# Substitutions in a minibinder against an MPN domain-containing protein

The target is an MPN domain-containing protein from the Bacteroidota/Chlorobiota group.

Target sequence: MLRQPDTHVAYRDALFSGVPLYTTRLVRERTFTFPTRDQVRSPADAAAVLAEYFSDRDREEFVVAFLDTANTLTGLHVASVGGLAASIVEPRQVFKAAVLANAAAVLLAHNHPSGNPEPSREDVAVTRQLVEAGKVMGIPVHDHLILTDHGHTSLAGRGLM

Starting binder: MSDDDEISKEFERLWELAKDDLEKLVELAEKVIKRFRDEGNERAKENFLEVLAYLFDMWDENPEDEEIFEAFIRVMKLQREHMN

Computed backbone of the complex, before any changes:
């Protein structure tokens, strides 16, 4: 098994002429305890739940929260880390993780360590792209939140999705 | 031989028969998810997720192929039905 900083890759030998077939699987890295594990029914509920995760992050991270049919948070997937996290998000990574986690819906979130609550043009563009991919997959994207030390911005609440 | 070894060995055999045949991939997925449901076997759950991931990758590489998408969706529905 090959280990990396960002992902785990499980190798599976292929019976082709020496060319291995590879696949990806979800691996549970850790369990977070959130103060509210109830349904996420508003941008404020979502921000409160995710604030714990982002509280000690000094880099931009793009996170996908998995929701069940009751809108209860069932898991988190870090889709991108670094100064361009929102602009490097791959729709394939988001939805593969969501599918393998059996998500009924997803919530997108990222932080701005700068404290700027405003979505960039890239934030809006990637959000709309993910919303359309979610329609194809039957996994709706409920919102995209931008978290700062001072609060949050909901792209759905601003009509930017 | 342990139960996990037997399950893995059977999965590998069936996988080699199914990997180039969409209907056999769906049938394999159904077999292993039902084993997870009936026996609680974590190896069977992992094997199911391998088939699901494989179908996802096939669809992602061939997004216009309706047969691949249909097979993928059928396996997603099996997950939703059996992995509550």
């Amino acid at each position: 098994m090959l280990r990396q900083p960002d992902t785990h890759v499980a190798y599976r030998d292929a019976l082709f002429s020496g060319v291995p077939l590879y696949t990806t699987r979800l691996v549970r890295e850790r369990t977070f305890t959130f103060p509210t594990r109830d349904q996420v029914r508003s941008p404020a509920d979502a921000a409160a739940v995710l604030a714990e995760y982002f509280s000690d992050r000094d880099r931009e991270e793009f996170v996908v929260a998995f929701l069940d049919t009751a809108n209860t948070l069932t898991g988190l997937h870090v889709a991108s880390v670094g100064g361009l996290a929102a602009s490097i998000v791959e729709p394939r990574q988001v939805f593969k993780a969501a599918v393998l986690a059996n998500a009924a819906a997803v919530l997108l979130a990222h932080n701005h360590p700068s404290g700027n609550p405003e979505p960039s043009r890239e934030d809006v563009a990637v959000t709309r792209q993910l919303v359309e991919a979610g329609k194809v997959m039957g996994i709706p994207v409920h919102d995209h939140l931008i978290l700062t030390d001072h609060g949050h911005t909901s792209l759905a609440g601003r009509g930017l999705m | 031989m342990s139960d996990d070894d037997e399950i893995s060995k059977e999965f590998e055999r069936l996988w080699e028969l199914a990997k180039d045949d969409l209907e056999k991939l769906v049938e394999l997925a159904e077999k292993v998810i039902k084993r997870f449901r009936d026996e609680g076997n974590e190896r069977a759950k992992e094997n199911f997720l391998e088939v699901l991931a494989y179908l996802f990758d096939m669809w992602d590489e061939n997004p216009e192929d309706e047969e691949i998408f249909e097979a993928f969706i059928r396996v997603m529905k099996l997950q939703r039905e059996h992995m509550n």

All structures here are predicted, and all effects on binding are computed from them rather than measured.

## F72A

With F72A in binder helix 4, the modelled interface deteriorates. The phenylalanine lies against target V99 and M137, whereas alanine holds no lasting contact. The binder shifts, gaining polar contacts through its D60 but losing some packing through its F56, so the ring probably helps seat its neighbours.

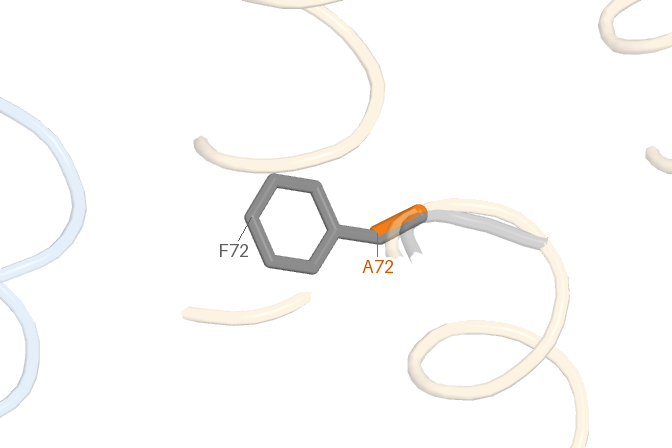
F72A, with the old side chain (gray) overlaid on the new pose (orange); no target residue, blue elsewhere, is near enough to draw. Throughout, dashed lines are the polar contacts of just the one model drawn; the description keeps to bonds found in a majority of the models.

## L52E

L52E in helix 3 gives a much poorer predicted binder. The leucine rests on target V99 and L100, and with glutamate no reliable binding mode emerges. Burying a carboxylate against these aliphatic side chains is probably too costly.

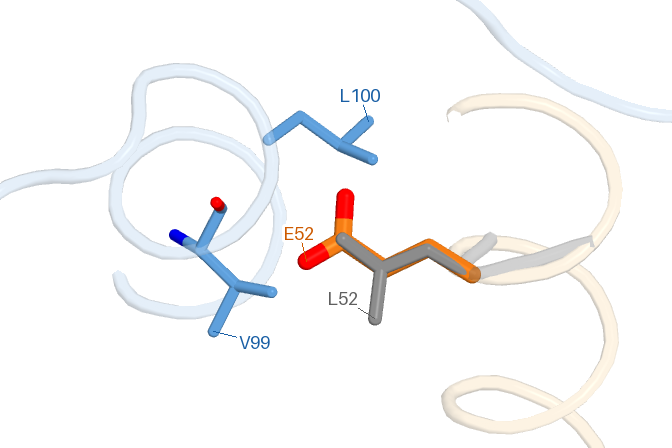
L52E superposed on the earlier pose, beside target V99 and L100.

## L49W

The helix 3 variant L49W is expected to be a far weaker binder. The leucine only grazes target L100, yet tryptophan leaves the docking uncertain. A light contact apparently need not mean room for an indole.

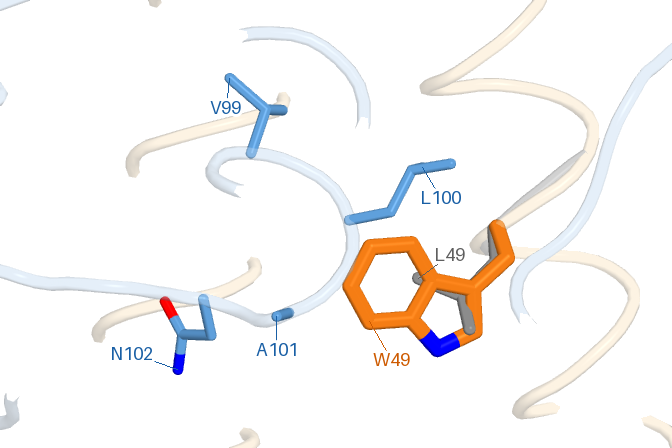
L49W placed on the earlier pose, with target V99, L100, A101 and N102.

## N41S

N41S, in a binder loop, leaves the modelled interface about as good as before and is not kept. Neither side chain engages the target. The pose shifts, and binder R80 trades a hydrogen bond to the backbone of target G138 for one to that of A103.

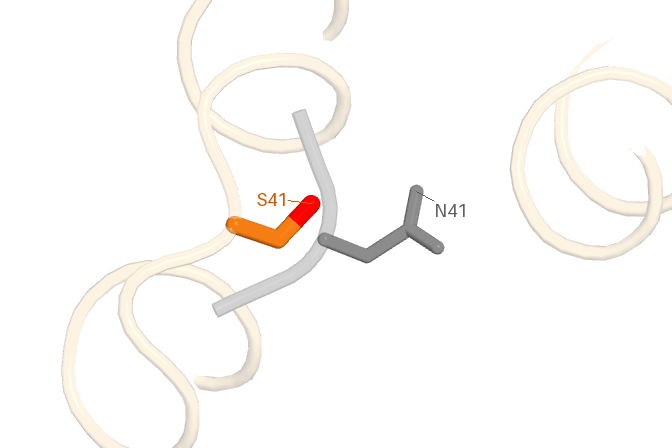
N41S, with no target residue near enough to draw.

## L52W

The modelled interface deteriorates sharply with L52W. Tryptophan keeps the position hydrophobic, but leucine's fit against target V99 and L100 gives way to an unreliable complex. Shape seems to matter here as well as polarity.

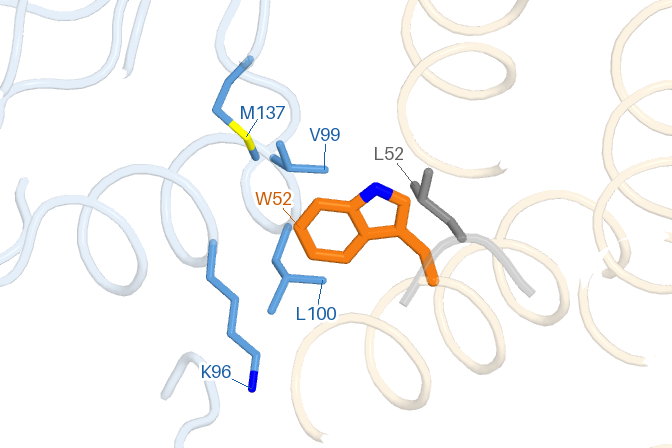
L52W among target K96, V99, L100 and M137.

## K19E, L52V, F69E and Q79N

Together, K19E, L52V, F69E and Q79N make a much poorer predicted binder, with no dependable pose. Binder K19 has no stable target contact. Valine shortens the side chain facing target V99 and L100, glutamate replaces a ring lying on target V136, and asparagine shortens the amide's reach toward the V99 backbone. Any of these could contribute.

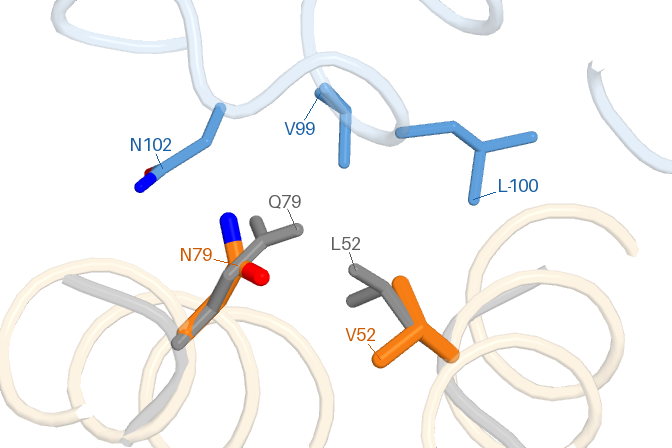
Q79N and L52V overlaid on the earlier pose, with target V99, L100 and N102.

## E12D

E12D in helix 1 is expected to bind about as well as the incumbent and is not carried forward. The shorter acid loses the salt bridge to target R12, which suggests that this pair contributes little.

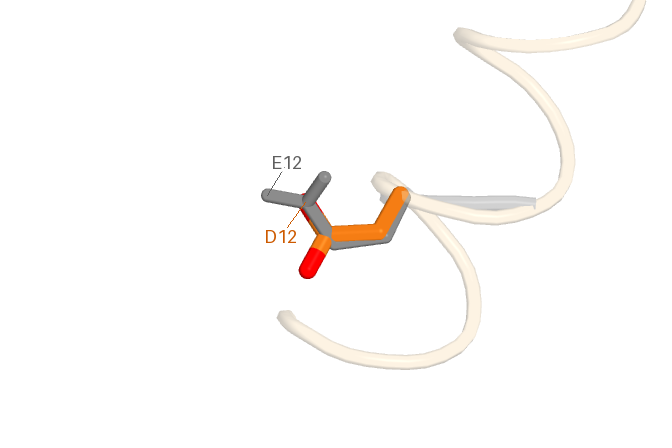
E12D, with the old binder on the new pose and no target residue close enough to show.

## L52Y

L52Y yields a far poorer predicted binder. Replacing the leucine on target V99 and L100 again leaves the complex ill defined. Since an acid and two aromatics all fare badly, the site probably prefers a compact aliphatic side chain.

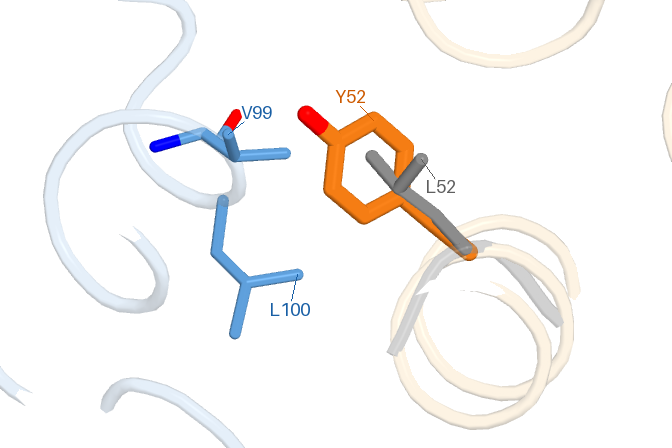
L52Y superposed on the earlier pose, next to target V99 and L100.

## W59F

With W59F in helix 3, the modelled interface improves, and this variant becomes the incumbent. Phenylalanine retains tryptophan's contacts with target V136 and M137. The pose adjusts, bringing binder L49 onto target L100 while binder R80 loses its hydrogen bond to target G138. The smaller ring may let the helix settle more snugly.

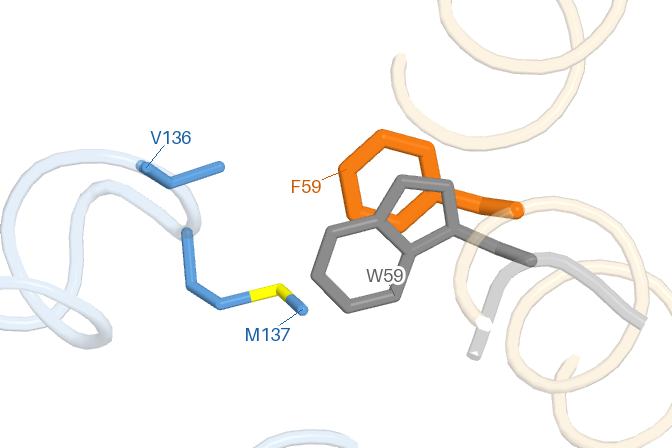
W59F against target V136 and M137.

## K19M, E46Q, D60N and M83F

The combination of K19M, E46Q, D60N and M83F is expected to be a much weaker binder. Position 19 still has no lasting contact, and binder Q46 and F83 merely brush target R25 and N102, respectively. Binder N60 still touches target R92 but loses the salt bridge. That loss is a plausible cause, though the pose also moves and no substitution is isolated.

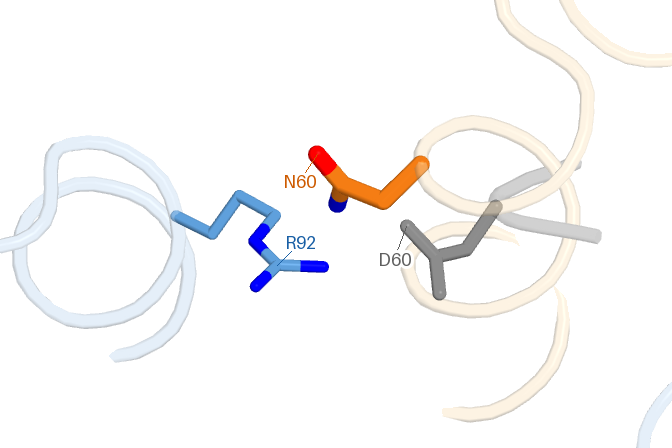
D60N beside target R92.

## E50Q, F56H, F59Y and Q79H

With E50Q, F56H, F59Y and Q79H, the modelled interface deteriorates severely, and no trustworthy pose remains. In the incumbent, F56 nestles among target R92, F95, K96, V99 and M137, and F59 meets target V136 and M137. More polar rings may suit this surface poorly. However, binder E50 and Q79 hydrogen-bond to target Y11 and the V99 backbone, respectively, so the blame cannot be assigned.

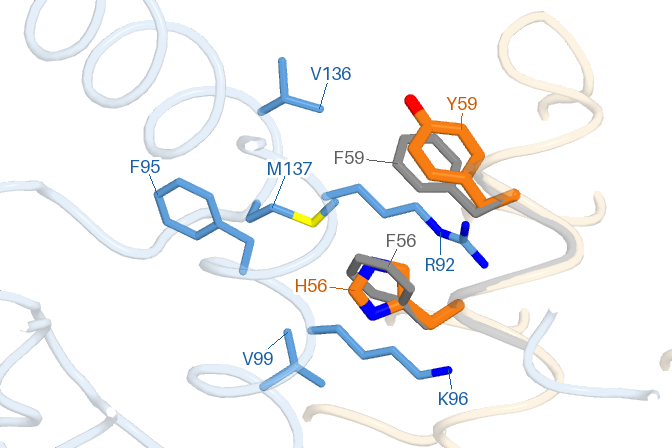
F56H and F59Y on the earlier pose, with target R92, F95, K96, V99, V136 and M137.

## Q79L

Q79L in helix 4 is a much poorer predicted binder. The glutamine hydrogen-bonds to the backbone of target V99 and leans on target N102. Leucine has similar bulk but no side-chain donor, and the binder's placement becomes uncertain, suggesting that the amide is an anchor.

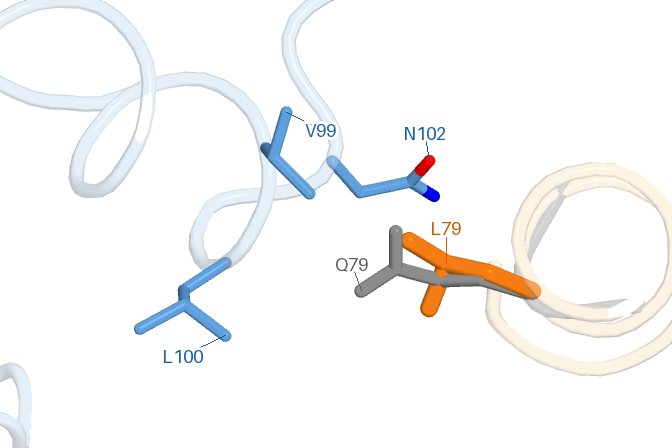
Q79L overlaid on the earlier pose, near target V99, L100 and N102.

## D60W

D60W in helix 3 is expected to be a stronger binder and joins W59F in the incumbent. Aspartate's salt bridge with target R92 goes, but the indole still lies along R92 and also reaches target P91 and M137. Meanwhile, binder E61 pairs with that arginine. The gain probably comes from burying more surface while a neighbour supplies the charge.

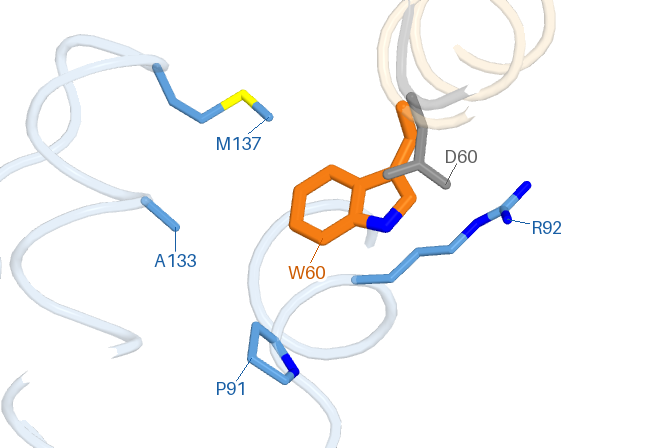
D60W with target P91, R92, A133 and M137.

## W15F, A53E, F59L and I73R

W15F, A53E, F59L and I73R together give a better predicted binder, and all four are carried forward. Binder E53 keeps alanine's contact with target L100 and adds packing and a salt bridge with target K96. Binder L59 holds target M137 but releases V136, while positions 15 and 73 make no stable contact before or after.

Elsewhere, binder W60 gains contact with target A133, and binder Q79 a hydrogen bond to target N102. The new charge pair is an appealing explanation, but its share cannot be separated from the rest.

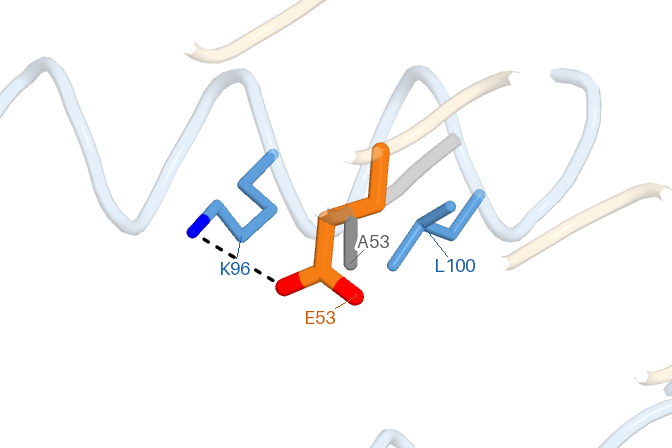
A53E beside target K96 and L100.

## D57S

The modelled interface deteriorates greatly with D57S in helix 3, so the incumbent stays. The aspartate forms salt bridges with target R92 and K96. Serine holds neither, and the binder adopts a different pose, suggesting that this acid helps set its orientation.

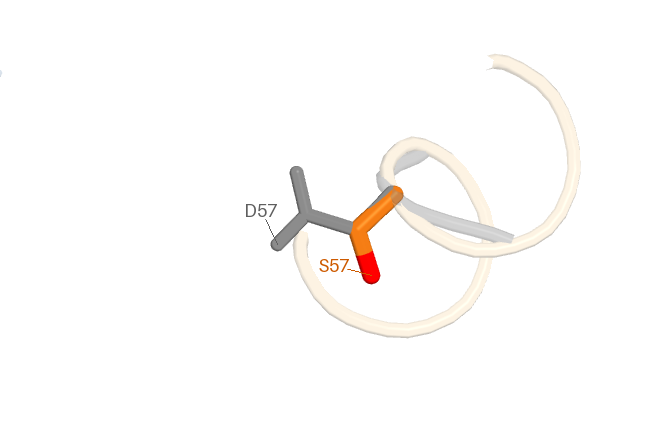
D57S, with the old binder on the new pose and no target residue near enough to draw.

## The final design and what the target wants

The best design carries W15F, A53E, W59L, D60W and I73R relative to the start. It is a far better predicted binder, with a confidently modelled interface.

Final binder: MSDDDEISKEFERLFELAKDDLEKLVELAEKVIKRFRDEGNERAKENFLEVLEYLFDMLWENPEDEEIFEAFRRVMKLQREHMN

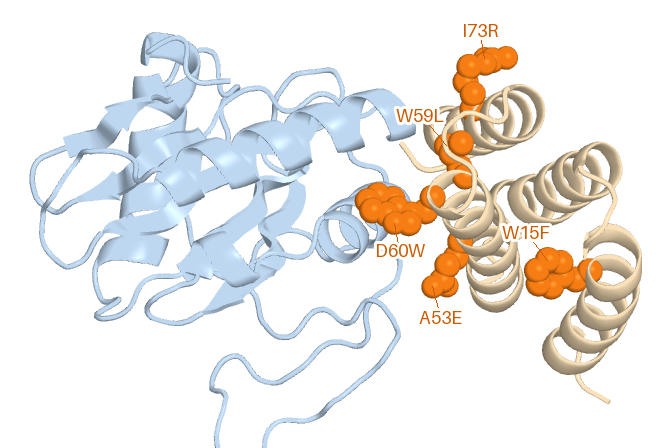
The final complex, with the target pale blue, the binder pale orange and side chains changed from the start as orange spheres.

The predictions favor a hydrophobic face on binder helices 3 and 4 that covers target F95, V99, L100 and M137. On the binder, this means leucines at 49 and 52 and phenylalanine at 72, alongside F56 and M76, neither of which is tested alone. Tryptophan at 60 extends the packing toward target P91 and A133. At binder position 59, phenylalanine is preferred to tryptophan, and leucine serves in the best combination.

Around this core, the models favor binder acids at 53, 57 and 61 facing target R92 and K96, with the clearest evidence for D57. They also favor glutamine at binder position 79, hydrogen-bonded to target N102 and the V99 backbone.

The substitutions to avoid in the binder, by these predictions, are an acid or a large aromatic at 52, tryptophan at 49, truncation at 72, and loss of the carboxylate at 57 or the amide at 79. Conservative changes at 12 and 41 appear to matter little.